Antibody variants against an HTH cro/C1-type domain-containing protein

The starting design is an antibody Fv whose loops lie across the helices and connecting turns of an HTH cro/C1-type domain-containing protein. Nothing here is measured: structures and binding outcomes alike are computed.

Target: MVKCHLSRLLGERKLKISDVVRETGINRGTLTRLYHETAQRVELKDLETICRYLNCQVEDLLEIQNDPEG

Starting design: VH: EVQLVESGGGLVQPGGSLRLSCAASGFTISNYYMNWVRQAPGKGLEWVGEIDTDPDDPTTHYAESVKGRFTISRDDSKNSLYLQMNSLKTEDTAVYYCARIAFGIGDDYSDYGGFDPWGQGTTVTVSS VL: DIVMTQTPLSLSVTPGQPASISCKSSQSLEREYGTIALNWVLQKPGQSPQRLIYELSNRASGVPDRFSGSGSGTDFTLKISRVEAEDVGVYYCMQDFLYPTFGQGTKLEIK

Predicted starting complex, target first:
Amino acid sequence: MVKCHLSRLLGERKLKISDVVRETGINRGTLTRLYHETAQRVELKDLETICRYLNCQVEDLLEIQNDPEG
Amino acid sequence: EVQLVESGGGLVQPGGSLRLSCAASGFTISNYYMNWVRQAPGKGLEWVGEIDTDPDDPTTHYAESVKGRFTISRDDSKNSLYLQMNSLKTEDTAVYYCARIAFGIGDDYSDYGGFDPWGQGTTVTVSS
Amino acid sequence: DIVMTQTPLSLSVTPGQPASISCKSSQSLEREYGTIALNWVLQKPGQSPQRLIYELSNRASGVPDRFSGSGSGTDFTLKISRVEAEDVGVYYCMQDFLYPTFGQGTKLEIK
Repeated sequence: MVKCHLSRLLGERKLKISDVVRETGINRGTLTRLYHETAQRVELKDLETICRYLNCQVEDLLEIQNDPEG
Repeated sequence: EVQLVESGGGLVQPGGSLRLSCAASGFTISNYYMNWVRQAPGKGLEWVGEIDTDPDDPTTHYAESVKGRFTISRDDSKNSLYLQMNSLKTEDTAVYYCARIAFGIGDDYSDYGGFDPWGQGTTVTVSS
Repeated sequence: DIVMTQTPLSLSVTPGQPASISCKSSQSLEREYGTIALNWVLQKPGQSPQRLIYELSNRASGVPDRFSGSGSGTDFTLKISRVEAEDVGVYYCMQDFLYPTFGQGTKLEIK
């Protein structure tokens, strides 16, 4: 299963979805679905933009979990 | 079918308070950014404010003209949106619409925009 | 706030003739990677507003193909290729880049 860490990464930086929209121009719906982990797809361009904005790597944002905790 | 129905409008004196309700059907309101938009008599549309999708601690945002006086809230058990209006002024006289951003958490993965649906509106008159 | 400016504010059109409404934004509505946060709303006489066009050029359900939206950056246009009597009402442009704002509205009348 793939875990999306957007909510944690934003929380650690005291950022909100609205801050990301303002700074990156990414569609708010895209960020909302990633944040709430209901996204089934993501554009590769959006992954790059988010990671550059948060100064992180894709594996910091998306993780394949083998842990039963999930 | 998705539908929004506003209620609670009426006549109120300046400085008074009024609470508007918006009942949603056909969708779960906590999955969507819900908005209030108003229209003064003979005037255009003015955005009033928005409540986000967080079920436990929703964030709200307001137009500068109403900030500090108006509060948006949501009751998920009643699938209803509210607008508490305090310290009302004559310039708050308007038809108030609730409106849904056309995408939500549970929707298919697609980019939508604008408001859909809009409610029928409820009229607030602030007059001595 | 992003200021939206419409021209003209009033338009009188003979049935069957085209109509065009301009909308300008105080800053770019282009999102990263090509989507544009510009919408058109129609309010027919005595009715609630309704979504007409979303994300620049997508017609809402039930909207005839004689309506089209276009533009880029800060300059946008709604066109009606052949105006019909049922098209009367007030047309608003609206941006939803983040928190929405509306243009002043354009009243469309027949004749």

Binder residues are marked HC (heavy chain) or LC (light chain), and unmarked residues are the target's. Numbering is sequential along each chain. The HC loops meet R28, G29, T32, R33, H36 and T38, with salt bridges from HC E50 to R28 and HC D111 to R33. The LC loops reach S18, V21, G25, N27 and K45. Each trial is built on and compared with the baseline, the best design so far, and only swaps that improve on it carry forward.

Trial 1 is HC Y33P/HC T53L. The tyrosine rests against R28 and T32 and hydrogen-bonds to T32, while the threonine hydrogen-bonds to H36. Is the variant predicted to hold the target as well as before? No, less well. No reliable pose emerges, but removing both hydroxyls and an aromatic ring is a plausible cause.

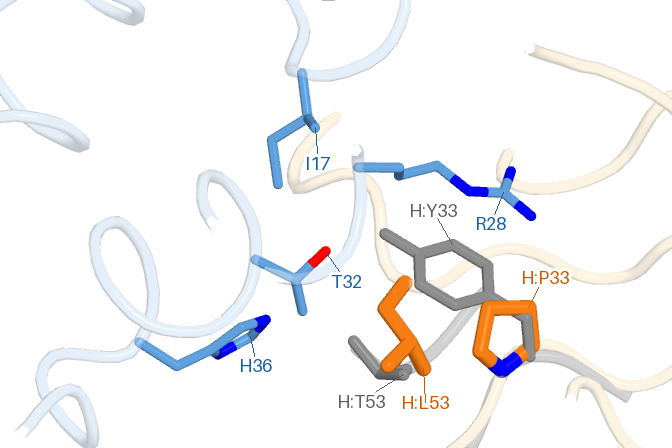
HC Y33P/HC T53L is overlaid on the earlier pose, with old side chains gray, new ones orange and target residues I17, R28, T32 and H36 blue. Each close-up shows one of several predicted models, with close polar atoms joined by dashes; a bond that most other predictions lack is treated as absent in the text.

Trial 2 is HC T59K/LC L98Y. The threonine grazes K16, and the leucine sits against S18 and V21. What verdict describes the predicted effect on binding? Decline, and a large one. The new pose is uncertain. Lysine might repel K16, or tyrosine might crowd the leucine's site.

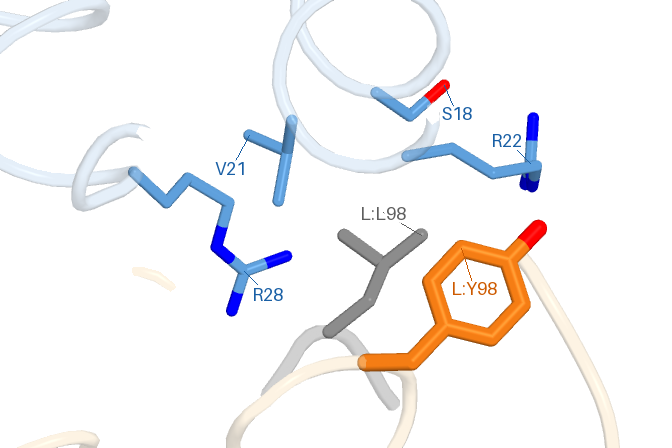
LC L98Y is overlaid on the earlier pose near S18, V21, R22 and R28.

Trial 3 is HC Y109W/LC R31M. The tyrosine contacts R33, and the arginine contacts N27. True or false: the variant is expected to outbind the baseline? False, they roughly tie. Methionine still meets N27, tryptophan only brushes T38, and HC I105 loses its backbone hydrogen bond to T38. Neither original side chain seems essential.

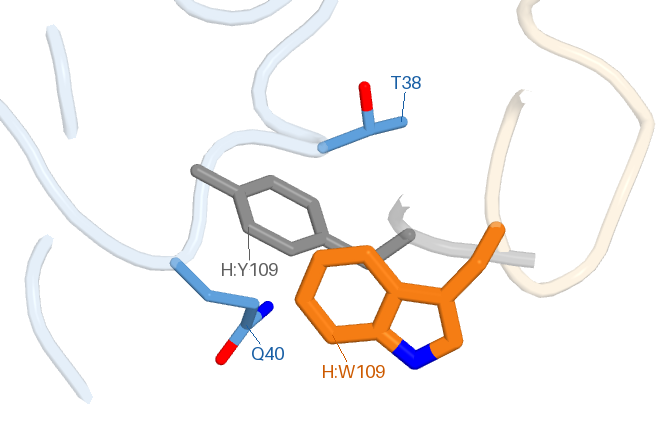
HC Y109W appears with T38 and Q40, the old binder overlaid on the new pose.

Trial 4 is HC G104N/LC R31K. The glycine scarcely reaches R33, and the arginine lies against N27. What happens to the modelled bound state? It is about as stable as before. The asparagine makes a backbone hydrogen bond to R33, HC F103 also meets R33, and HC D108 gains a salt bridge to R33 and contact with A39. Lysine only skims N27, which might offset these additions.

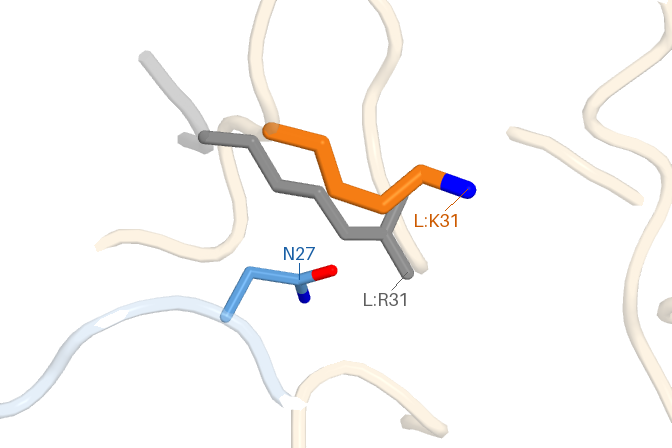
LC R31K appears with N27, the old binder overlaid on the new pose.

Trial 5 is HC E50D/HC I105H. The glutamate pairs with R28, while the isoleucine touches H36 and makes a backbone hydrogen bond to T38. Is the predicted hold as good as before? No, it is weaker, and the pose is unreliable. The shorter acid may not reach R28, or histidine may be a poor substitute for a nonpolar side chain.

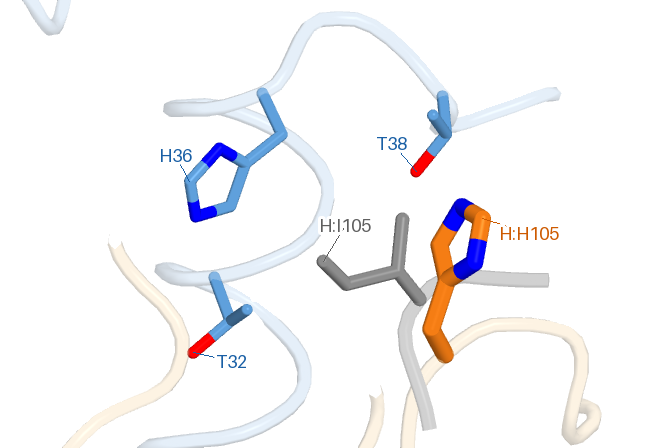
HC I105H is shown with T32, H36 and T38.

Trial 6, HC Y109T, replaces a ring that leans on R33. What is the predicted binding consequence? None, essentially. Threonine hardly reaches R33, which suggests that the ring's contact contributes little.

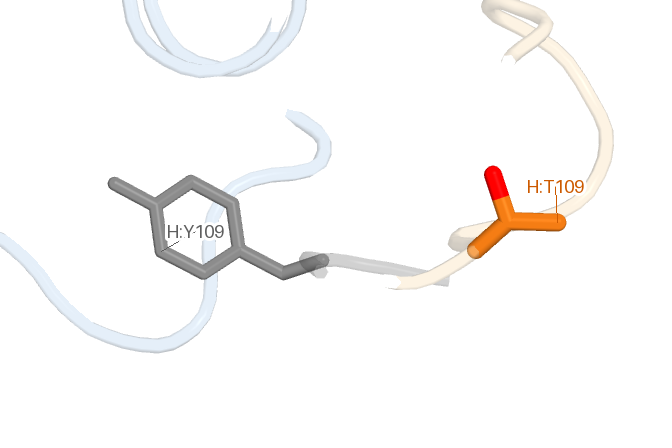
HC Y109T appears with the old binder overlaid on the new pose and no target residue near enough to draw.

Trial 7 is HC Y33D/LC L98E. The tyrosine engages R28 and T32, and the leucine S18 and V21. True or false: the variant is predicted to bind better than the baseline? False, it falls far short. There is no dependable pose, but putting charges at two packing sites probably sacrifices close fit and makes shedding water more costly.

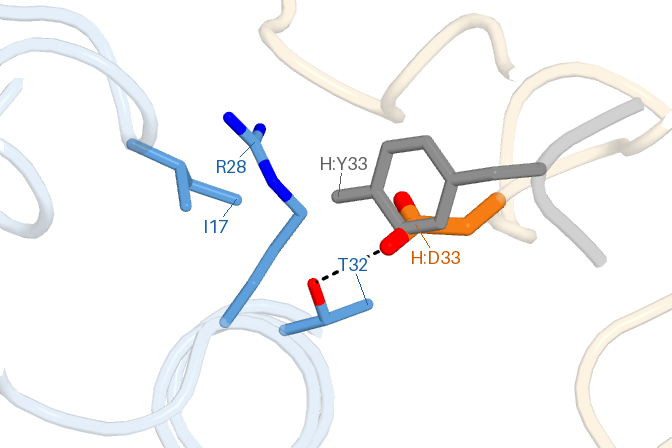
HC Y33D is shown with I17, R28 and T32.

Trial 8, HC G106Y, changes a glycine with no consistent target contact. How does the modelled bound state respond? It is stabilised, and the swap joins the baseline. Tyrosine settles against T38, probably supplying packing surface that glycine cannot offer this target loop.

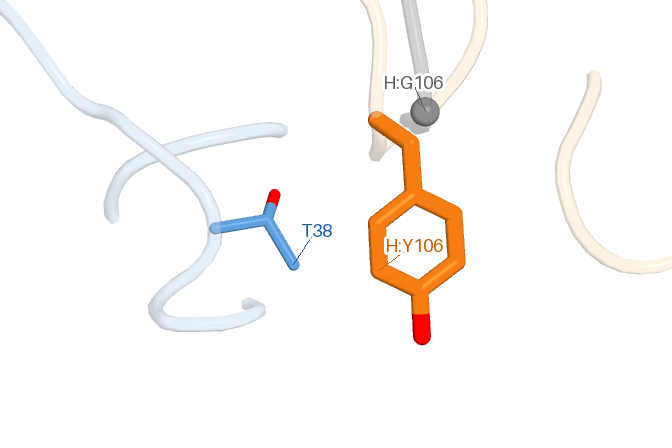
HC G106Y is shown with T38.

Trial 9 is HC E50H/HC I105Y. The glutamate bridges to R28, and the isoleucine meets H36 and T38. Is the variant expected to hold on as well as the baseline? No, far less well. Its pose is unresolved. Losing the charge that partners R28 is a likely cost, though the bulky tyrosine could also contribute.

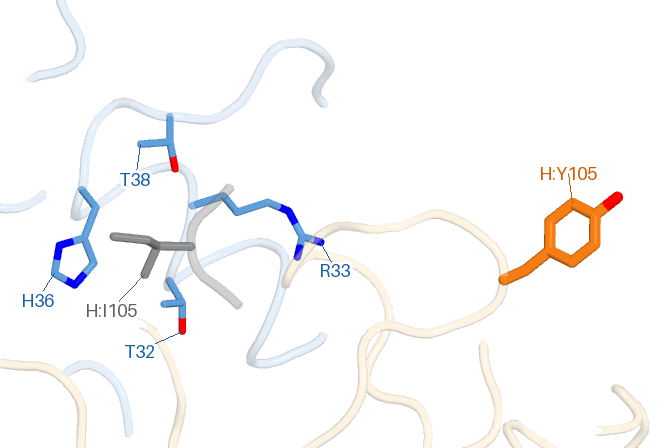
HC I105Y is overlaid on the earlier pose near T32, R33, H36 and T38.

Trial 10, HC D107Y, replaces an aspartate that brushes R33. Which word sums up the predicted binding change? None, or nearly so. Tyrosine likewise only grazes R33, while LC L98 gains contact with R28 and HC Y109 loses R41. The position appears tolerant because it engages so little.

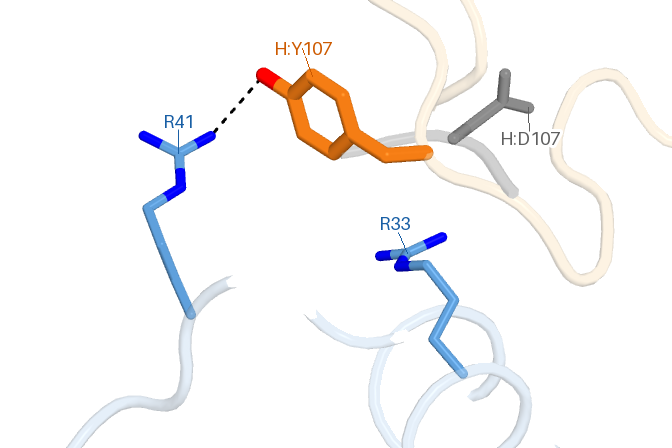
HC D107Y is shown with R33 and R41.

Trial 11, HC S110T, alters a serine just within reach of R33. True or false: predicted binding beats the baseline? False, the two are about level. Threonine makes no lasting target contact, so the serine's light touch is probably dispensable.

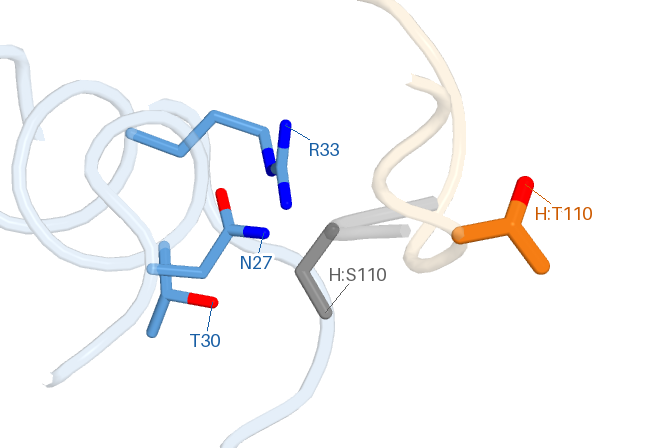
HC S110T is shown with N27, T30 and R33.

Trial 12 is HC T59D/LC L98E. The threonine skims K16, and the leucine rests on S18 and V21. What is the impact on the computed bound state? It is destabilised. Aspartate contacts K16 and hydrogen-bonds to S18, and HC D57 gains a backbone hydrogen bond to K16. However, the new glutamate finds no steady partner, and LC E32 loses its hold on G25, I26 and T49. The LC losses seem to outweigh the HC gains.

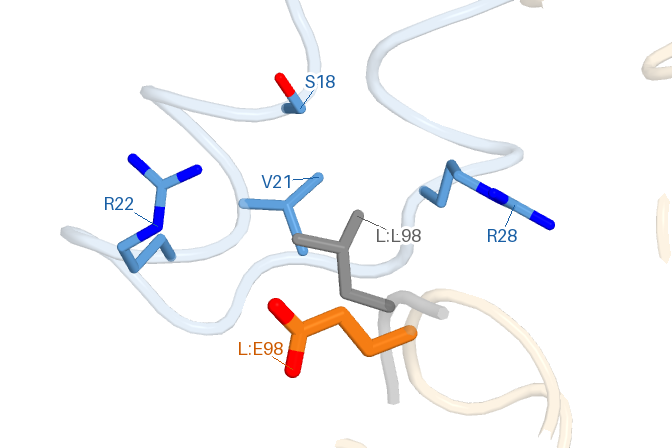
LC L98E is shown with S18, V21, R22 and R28.

Trial 13 is LC R31Y/LC E32T. The arginine touches N27. The glutamate contacts I26, K45 and T49, hydrogen-bonds to T49 and bonds backbone to backbone with G25. Is the predicted hold as good as before? Yes, and even better, so both swaps carry forward. Tyrosine spans I26 and N27, while threonine keeps the backbone bond, lies against G25 and I26 and hydrogen-bonds to D46. The pair probably fits this loop more closely, though neither swap can be credited alone. HC D108 also picks up Q40.

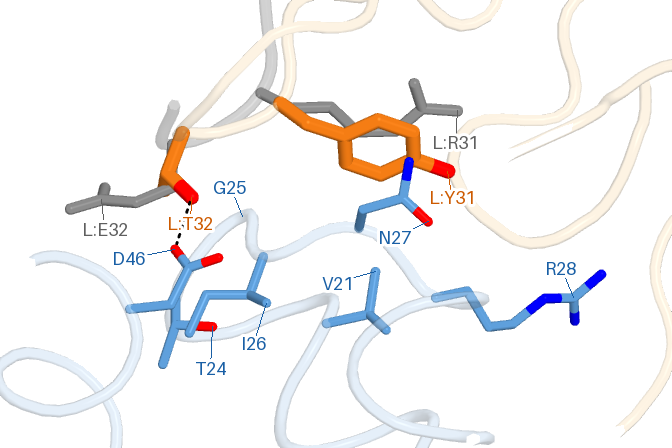
LC R31Y/LC E32T is shown with target residues including G25, I26, N27 and D46.

Trial 14 is HC F103Y/LC Y33D. The phenylalanine covers R28 and G29, and the LC tyrosine rests against E43. What is predicted for binding? Improvement, and a large one, so both swaps enter the baseline. HC Y103 keeps the ring's contacts and adds a hydrogen bond to R28, while LC D33 hydrogen-bonds to N27. Either bond or both may account for the gain. Nearby, LC T32 adds a backbone hydrogen bond to K45, HC D107 trades its backbone bond to R33 for packing, and HC D108 and HC D111 release Q40 and N27, respectively.

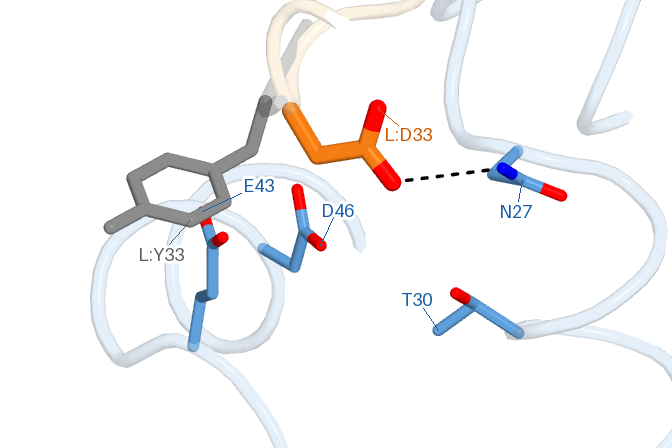
LC Y33D is shown with N27, T30, E43 and D46.

Trial 15, HC D107G, removes a side chain now lying against R33. True or false: the variant is predicted to outbind the baseline? False, they come out about even. Glycine keeps only a glancing contact with R33, again suggesting that the aspartate adds little.

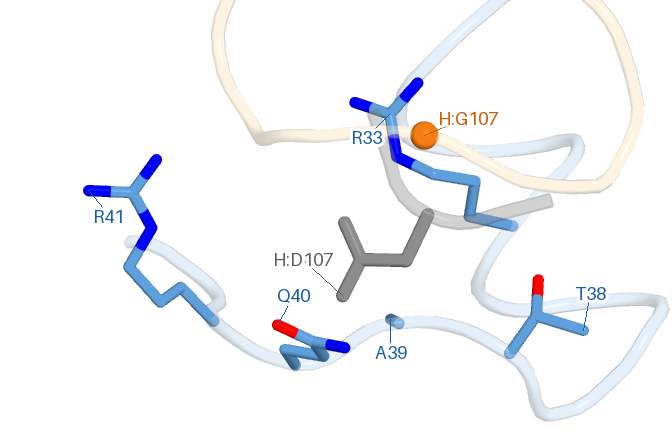
HC D107G is shown with R33 and T38 through R41.

Trial 16 is HC D107K/LC L98P. The aspartate contacts R33, and the leucine S18 and V21. How does the modelled bound state fare? It is destabilised. Lysine sits against the like-charged R33, and proline meets V21 and R28 but not S18. HC D57 gains a backbone bond to K16, but HC Y109 loses R41 and LC T32 loses I26 and D46. Charge repulsion, disturbed LC packing or both could be responsible.

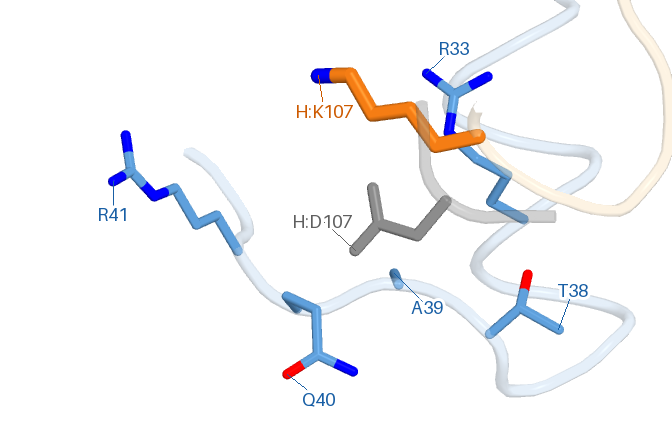
HC D107K is shown with R33 and T38 through R41.

Trial 17 is HC Y33W/HC D107Y. The original tyrosine lies against R28 and T32 and hydrogen-bonds to T32, while the aspartate touches R33. Is the variant expected to hold on as well as before? No, far less well. Tryptophan keeps the T32 bond but packs against I17 and R28, and HC Y107 meets R33 and hydrogen-bonds to R41. Contacts form elsewhere with K16, R22 and H36, while LC F97 loses V21. These changes do not readily explain the drop. Since HC D107Y alone is neutral on an earlier baseline, the larger tryptophan is the likelier cause.

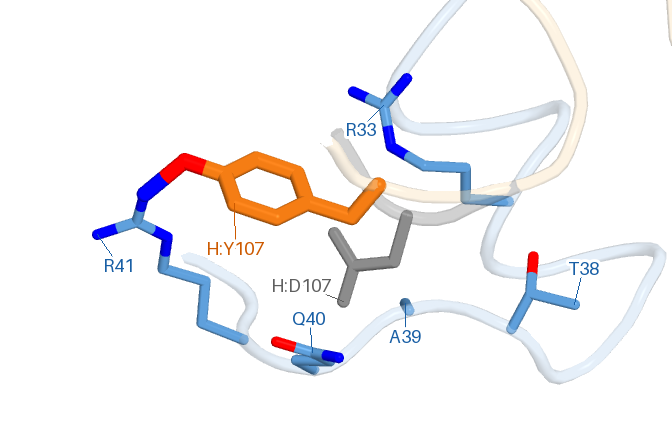
HC D107Y is shown with R33 and T38 through R41.

The best design overall comes from trial 14. It carries HC F103Y/HC G106Y/LC R31Y/LC E32T/LC Y33D, has a confidently modelled interface and is predicted to bind far better than the start.

Final design: VH: EVQLVESGGGLVQPGGSLRLSCAASGFTISNYYMNWVRQAPGKGLEWVGEIDTDPDDPTTHYAESVKGRFTISRDDSKNSLYLQMNSLKTEDTAVYYCARIAYGIYDDYSDYGGFDPWGQGTTVTVSS VL: DIVMTQTPLSLSVTPGQPASISCKSSQSLEYTDGTIALNWVLQKPGQSPQRLIYELSNRASGVPDRFSGSGSGTDFTLKISRVEAEDVGVYYCMQDFLYPTFGQGTKLEIK

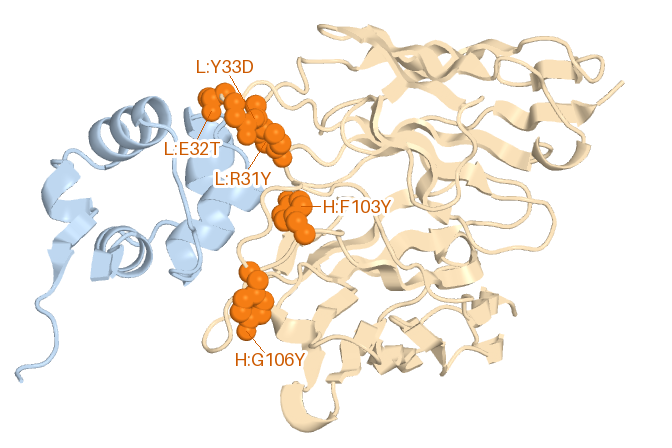
The whole final complex shows the target in pale blue and the binder in pale orange, with side chains that differ from the start as orange spheres.

The predictions favor a binder that surrounds R28 with glutamate at HC 50 and tyrosines at HC 33 and HC 103. Toward H36 and T38, they favor keeping HC T53 and HC I105 and adding tyrosine at HC 106, the only swap shown to help by itself. Along the G25 to N27 loop, they favor tyrosine at LC 31 together with short hydrogen-bonding side chains, threonine at LC 32 and aspartate at LC 33. Leucine at LC 98 supplies nonpolar packing against S18 and V21.

HC 107, HC 109 and HC 110 tolerate the single swaps tried, with no predicted benefit. The predictions discourage replacing HC Y33, HC E50, HC I105 or LC L98, or placing lysine beside K16 or R33, although all these cautions rest on paired swaps.